# Nanobody mutations against a Fibrobacter GIY-YIG protein

Target, a GIY-YIG domain-containing protein from Fibrobacter: MPHFVYMLRCAGNRIYTGYAVDVEARFEQHKSGKGAKFTKAFPPQCILRQFELNSHEEALRLEARIKKLPRPQKEMLAAGDEALAAELLAGLGETLEESRARKRREKRKNITSHDD

Starting nanobody, numbered sequentially: QVQLQESGGGLVQPGGSLRLSCAASGFTFSSYQMYWVRQAPEKGLEWVSTIDHNGDYIYYKDSVKGRFTVSRDNAKNTLYLQMNSLKPEDAAQYYCARLLIYSGGKMRFEYRGQGTQVTVSS

This is the structural model for those sequences.
């Protein structure tokens, strides 16, 4: 099953980032007002870029990374900048548990870590 | 059915110019960001340029900046690429696309046309 992160141009010159297994079907939901709160407030105008990922987990990580980008970098990414895309995709295959465990160690500096 | 038809390629000398066209049908052209990409045996598939749905945001691969100009005419459902100061490295089959997918560390796009060949003679 394909997992996509996609970017839309929306009203008010806004960029929306989302996840879907079928981006064109999801875009139609946004256009009909059955999408997210953001796209109800700022209706979608066009599909910009899509990223196909191997798993839902990788897609959610990428979505979060894209949402945090400053506007100029979102524009570069949406346009197809390969270097920025490669940077954002780096390390994406880390499992969610591995990522959480690493972050707990970095934040708390516990003498004993555990994998749960 | 979605169709994209590229034209305007040809044989030119280095430093020459060509203007490519991409005629679109079967979808609401004005709703889509459009792309020019090219494919050559030595380089594989390369992104060349992007233009948003109304032409407000335009982007180029670094090696073509200042030489290539992308434009669109939504009333005619047509995408254009003006290519000036052509170099041998620009020789390729050129395609337009409406969807650009990044998958498995590689760029892919939705092929809908035959492309148009640009050949630079030295």
């Amino acid at each position: 099953m394909p997992h996509f992160v996609y970017m839309l141009r929306c009203a008010g010159n806004r960029i929306y980032t989302g996840y879907a297994v079928d981006v064109e079907a999801r875009f139609e939901q946004h256009k009909s007002g059955k999408g997210a709160k953001f796209t109800k407030a700022f209706p979608p105008q066009c599909i910009l870029r899509q990223f196909e990922l191997n798993s839902h987990e990788e897609a959610l990580r990428l979505e979060a990374r894209i949402k945090k980008l400053p506007r100029p970098q979102k524009e570069m990414l949406a346009a197809g900048d390969e270097a920025l895309a490669a940077e954002l995709l780096a390390g994406l295959g880390e499992t969610l548990e591995e990522s959480r465990a690493r972050k707990r160690r970095e934040k708390r500096k516990n003498i004993t870590s555990h994998d749960d | 059915q979605v169709q994209l038809q590229e034209s305007g390629g040809g044989l030119v000398q280095p430093g020459g110019s060509l203007r490519l066209s991409c005629a679109a049908s079967g979808f609401t052209f004005s709703s889509y960001q459009m792309y020019w990409v090219r494919q050559a045996p030595e380089k594989g598939l390369e992104w060349v340029s992007t233009i948003d749905h109304n032409g407000d945001y335009i982007y180029y691969k670094d090696s073509v900046k200042g030489r290539f100009t992308v434009s669109r005419d939504n009333a005619k459902n047509t995408l254009y690429l003006q290519m000036n100061s052509l170099k041998p490295e620009d020789a390729a089959q050129y395609y337009c696309a409406r969807l650009l997918i990044y998958s498995g560390g590689k760029m892919r796009f939705e092929y809908r046309g035959q492309g148009t060949q640009v050949t630079v003679s030295s």

All structures and outcomes here are computed predictions, not laboratory measurements.

## Mutant 1

Q: Binder S31 grazes target Q45–I47, Y35 hydrogen-bonds to target L48's backbone, and S103 rests against target E52. What is the expected effect of S31H/Y35W/S103H?

A: Essentially none, so the starting design remains the baseline. H31 reaches target F27, K31 and I47, while W35 trades its hydrogen bond for contact with target A79 and G80. Gains and losses may cancel.

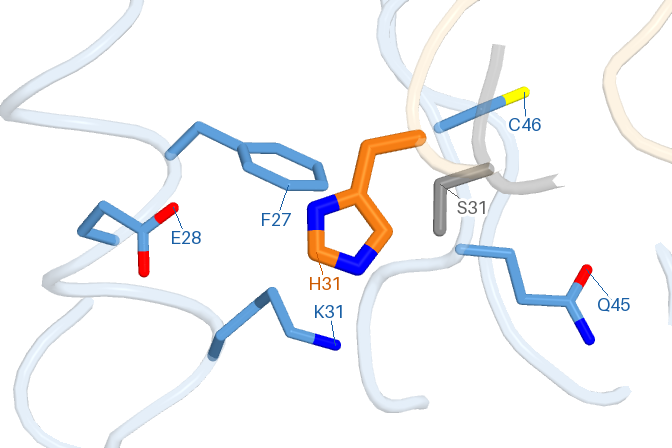
S31H near target F27, E28 and K31, with the old side chain gray, the new orange and the target blue. The close-ups each come from a single predicted structure, whose polar contacts are dashed; the description keeps to bonds found in a majority of the models.

## Mutant 2

Q: Binder S31, in CDR1, only skims the target. How does S31E change affinity?

A: Predicted affinity is unchanged. E31 forms a salt bridge with target K31, but repulsion from nearby target E28 may offset it.

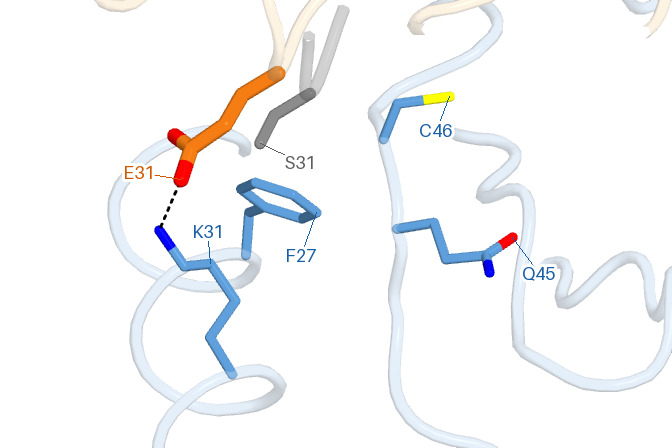
S31E beside target F27 and K31.

## Mutant 3

Q: Binder M107, in CDR3, brushes target E82. What does M107L do to binding?

A: Modelled binding holds steady. Leucine makes the same faint contact, and presumably neither hydrophobic side chain offers a carboxylate much.

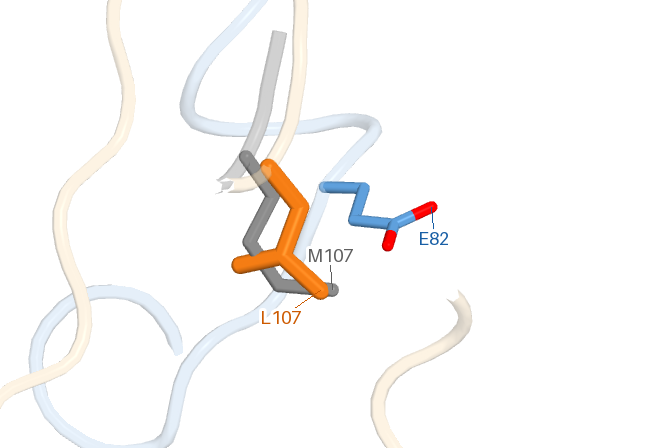
M107L near target E82.

## Mutant 4

Q: Binder Y59, in CDR2, hydrogen-bonds to target E75 and touches target A79; S31 borders target Q45–I47, and S103 meets target E52. Which way does binding move with S31H/Y59F/S103A?

A: The prediction stays flat. H31 hardly engages, A103 still meets E52, and F59 retains only A79, suggesting that the E75 bond is dispensable.

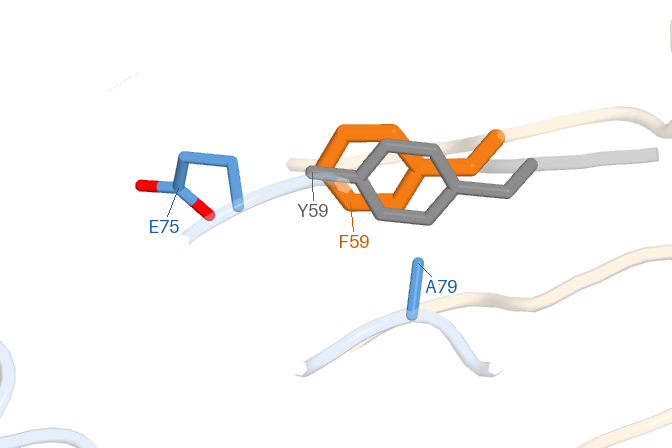
Y59F with target E75 and A79.

## Mutant 5

Q: Binder Y57, in CDR2, lies against target R9 and N13, hydrogen-bonding to the latter. What should we expect from Y57F?

A: No notable effect is expected. F57 loses the bond but touches both residues, so the hydroxyl seems to add little.

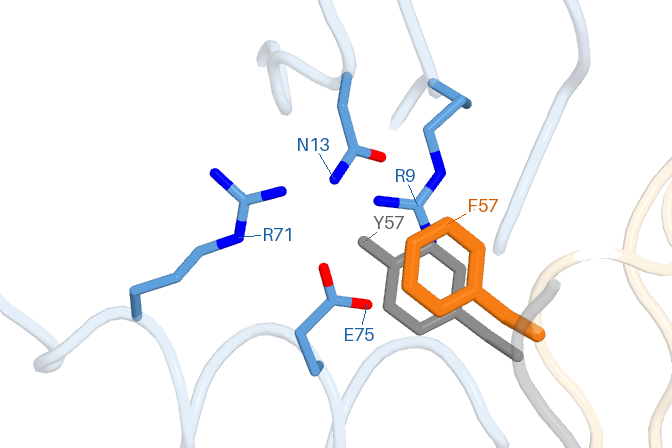
Y57F with target R9 and N13.

## Mutant 6

Q: Binder S31 grazes target Q45–I47. In CDR3, L100 skims target R49, Q50 and G80, and K106 has no stable partner. How does S31D/L100N/K106R change affinity?

A: Predicted affinity rises, and this becomes the baseline. D31 touches target F27 and forms a salt bridge with target K31, despite the neighboring E28. N100 rests on target R49, while R106 stays free. New backbone hydrogen bonds link D31 and Q33 to target I47, N100 to target Q50, and M107 to target E82. Closer pairing along the target strand may explain the gain, though no mutation is isolated.

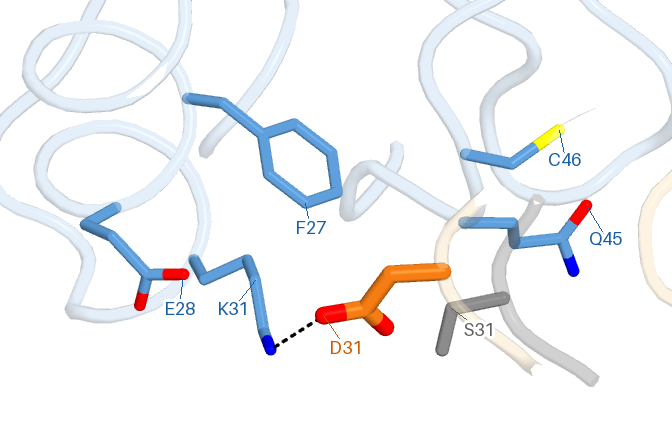
S31D among target F27, E28 and K31.

## Mutant 7

Q: Binder Y57, Y59 and S103 hydrogen-bond to target N13, E75 and E52, respectively. What does Y57P/Y59F/S103F do to binding?

A: Nothing notable is predicted. Those bonds disappear and P57 makes only glancing contact, but F59 and F103 lie against their old partners. Their packing may compensate.

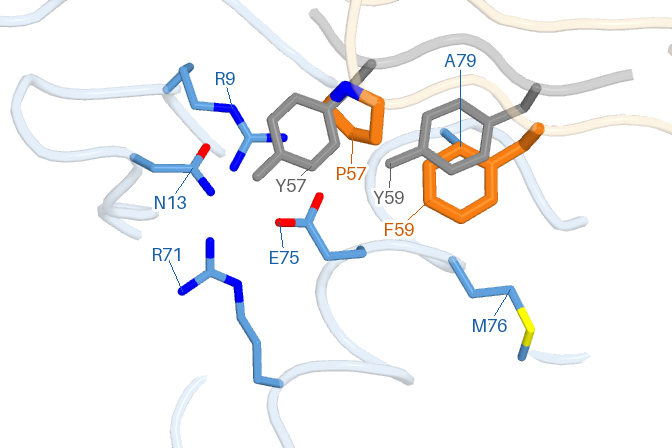
Y59F and Y57P with target R9, N13, E75 and A79.

## Mutant 8

Q: Binder Y102, in CDR3, pairs its backbone with target Q50 and E52 and nestles against target F51, A85 and L89. Where does Y102F take binding?

A: Computed binding stays level. F102 keeps these contacts and adds target E82 and A86, though binder Q33 and D52 lose links to target I47 and R9, respectively. The ring alone apparently suits this largely hydrophobic patch.

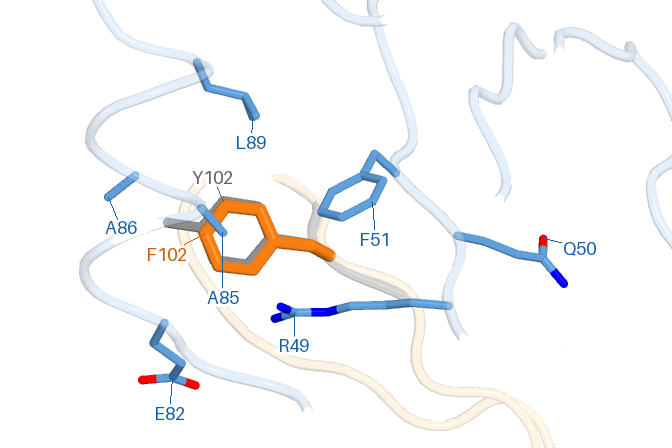
Y102F against target F51, A85 and L89.

## Mutant 9

Q: Binder R98 forms a salt bridge with target E24, N100 engages target R49 and Q50, and I101 touches that same Q50. What is the expected effect of R98Y/N100Q/I101S?

A: Binding is expected to fall sharply, so the baseline stays. No reliable pose emerges, leaving the new contacts unknown. Losing arginine's charge or isoleucine's packing could contribute.

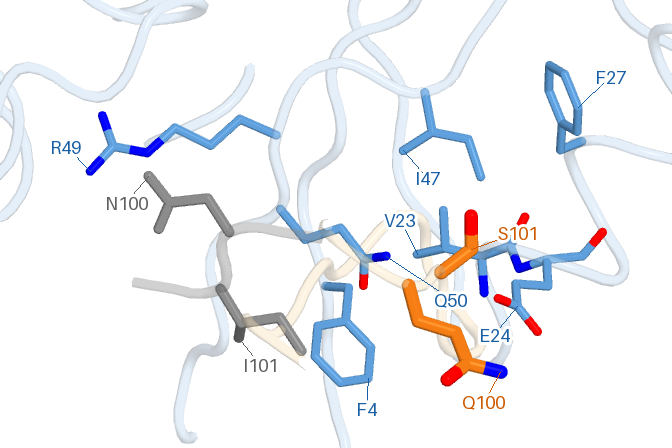
N100Q and I101S overlaid on the baseline pose, with target E24, R49 and Q50.

## Mutant 10

Q: Binder M107 now leans on target E82 and bonds to it through the backbone. How does M107S change affinity?

A: It raises predicted affinity and is carried forward. S107 keeps the backbone bond and adds hydrogen bonds to target R49 and E82, although CDR1 loses contacts with target I47. A small hydroxyl side chain likely suits this charged pair better than a hydrophobic one.

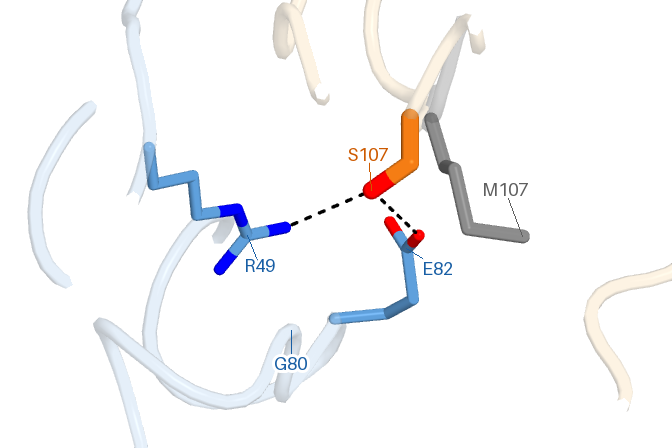
M107S with target R49, G80 and E82.

## Mutant 11

Q: Binder Q33 hydrogen-bonds to target L48's backbone, Y57 to target N13, and S103 to target E52. What does Q33Y/Y57W/S103K do to binding?

A: It greatly weakens modelled binding and is dropped. K103 gains a salt bridge with E52, but W57 disengages, and Y33 touches target C46 and L48 without the hydrogen bond. Since position 57 tolerates other replacements, Q33Y is a plausible but unproven cause.

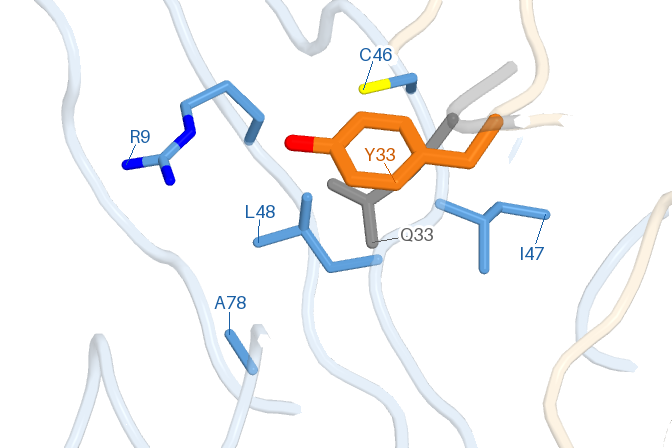
Q33Y near target C46, L48 and A78.

## Mutant 12

Q: Binder Q33, Y102 and S103 hydrogen-bond along the target strand at L48, Q50 and E52. Which direction does binding move with Q33D/Y102P/S103T?

A: Steeply downward in the prediction, so the baseline stands. The pose is too uncertain to assign contacts. Proline lacks both an aromatic ring and a backbone NH, so it may disrupt packing and strand pairing.

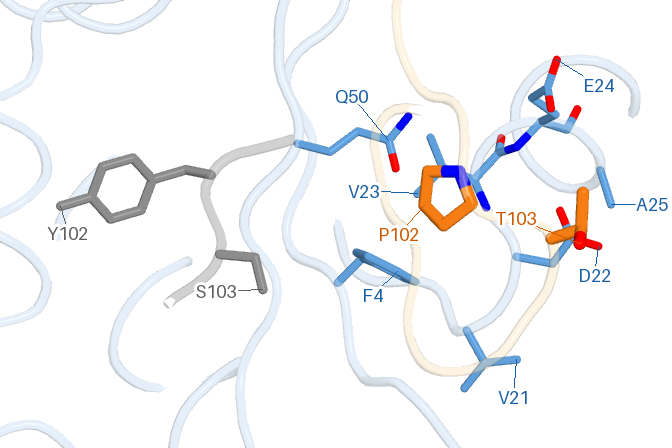
Y102P and S103T overlaid on the baseline pose, with target F4, E24 and Q50.

## Mutant 13

Q: Binder I101 sits against target Q50. What effect is expected from I101H?

A: It is expected to diminish binding and is not kept. H101 adds contact with target F4 and a hydrogen bond to target E52, while binder S103 loses its packing there. The contacts do not clearly explain the decline.

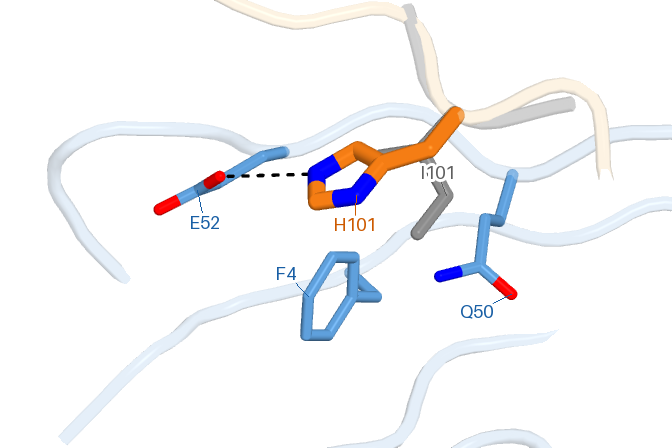
I101H with target F4, Q50 and E52.

## Mutant 14

Q: Binder D31 pairs with target K31, L99 grazes target E24 and Q50, and G105 brushes target E82. How does D31Y/L99Y/G105N change affinity?

A: Predicted affinity drops greatly, and the mutant is discarded. Y31 meets target E24, F27 and E28, Y99 meets target R49 and G80, and N105 is unengaged. The binder shifts, perhaps to accommodate the rings, losing salt bridges to target K31 and E24 and hydrogen bonds from its own Q33 and Y57.

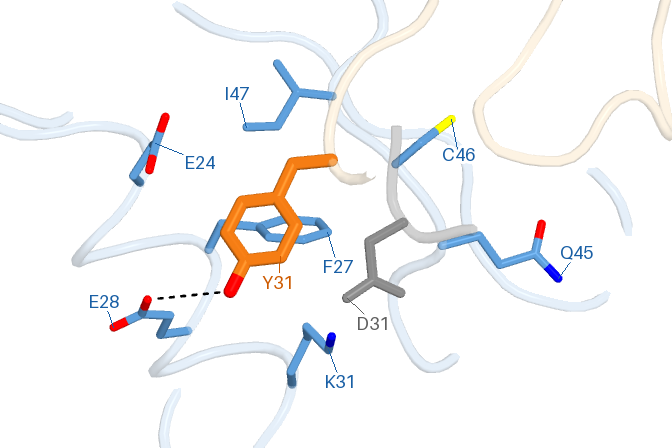
D31Y among target E24, F27, E28 and K31.

## Mutant 15

Q: In CDR3, binder G104 and E110 lack stable target contacts, and R106 skims target E82. What does G104R/R106K/E110P do to binding?

A: It strengthens predicted binding and becomes the baseline. None of the new residues grips the target, though binder Y32 now touches target E24 and N100 hydrogen-bonds to target R49. The cause is unclear, possibly altered loop shape or charge.

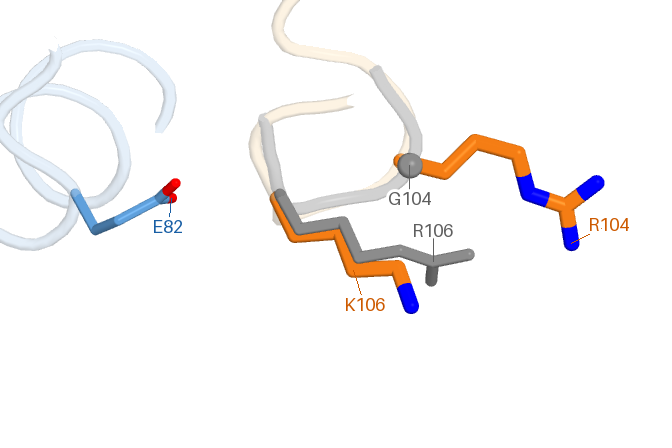
R106K and G104R with target E82.

## Mutant 16

Q: Binder Y57 contacts target R9 and N13, Y102 covers target F51, A85 and L89, and S103 bonds to target E52. Which way does Y57G/Y102V/S103D move binding?

A: Far downward, as computed, so the baseline is retained. G57 loses contact, and D103 puts a negative charge beside E52. V102 keeps its backbone pairing but no longer reaches A85 or L89. Lost packing and repulsion probably combine.

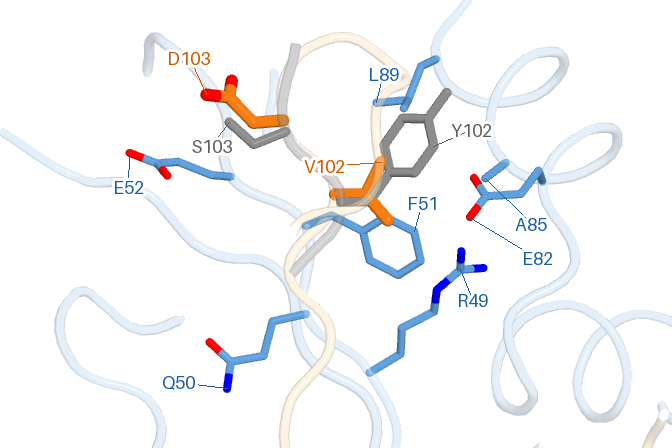
Y102V and S103D with target F51, E52, A85 and L89.

## Mutant 17

Q: Binder D31 bonds to target K31 and I47, N100 bonds to target R49 and Q50, and R104 is free. What is expected of D31S/N100L/R104G?

A: Weaker binding is expected, so these reversions are rejected. S31 retains only target F27, and L100 keeps its backbone pairing but loses the R49 hydrogen bond. The lost polar contacts probably matter, though their shares cannot be separated.

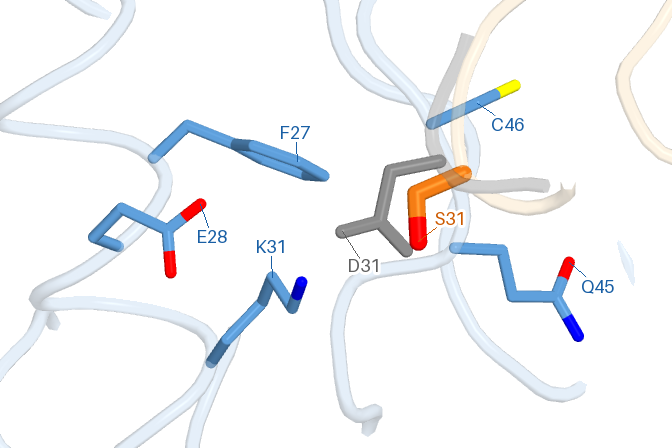
D31S beside target F27, E28 and K31.

## What this target wants

The best design is mutant 15, which carries S31D/L100N/G104R/M107S/E110P and is predicted, with a confident interface, to bind far better than the start.

Final sequence: QVQLQESGGGLVQPGGSLRLSCAASGFTFSDYQMYWVRQAPEKGLEWVSTIDHNGDYIYYKDSVKGRFTVSRDNAKNTLYLQMNSLKPEDAAQYYCARLNIYSRGKSRFPYRGQGTQVTVSS

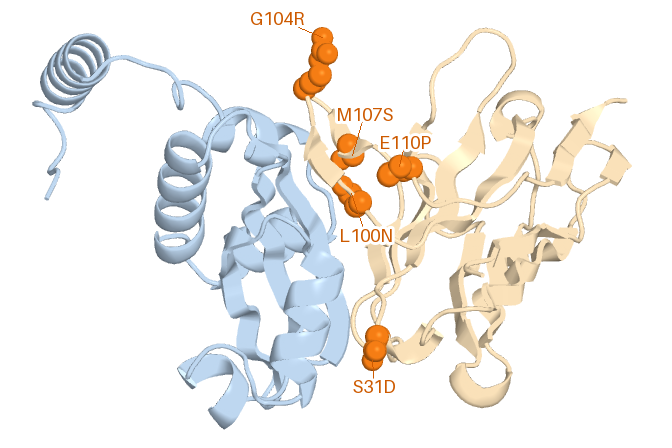
The final complex, with the target pale blue, the binder pale orange and side chains changed from the start as orange spheres.

The predictions favor a binder that hydrogen-bonds along the target's I47–E52 strand, here through D31, Q33, Y35, N100 and Y102. They favor an aromatic ring, tyrosine or phenylalanine, at binder position 102 against target F51, A85 and L89, and isoleucine over histidine at 101.

Around this core, they favor compact polar residues facing target charges. Binder S107, bonding to target R49 and E82, is the clearest case; D31 and N100, like R104 and P110, are supported only in combinations. Binder R98 supplies a positive partner for target E24, while positions 57, 59 and 103 tolerate some variety.

The predictions disfavor combinations that remove the ring at binder position 102, replace Q33 or R98, crowd 31 and 99 with tyrosines, or put an acid beside target E52.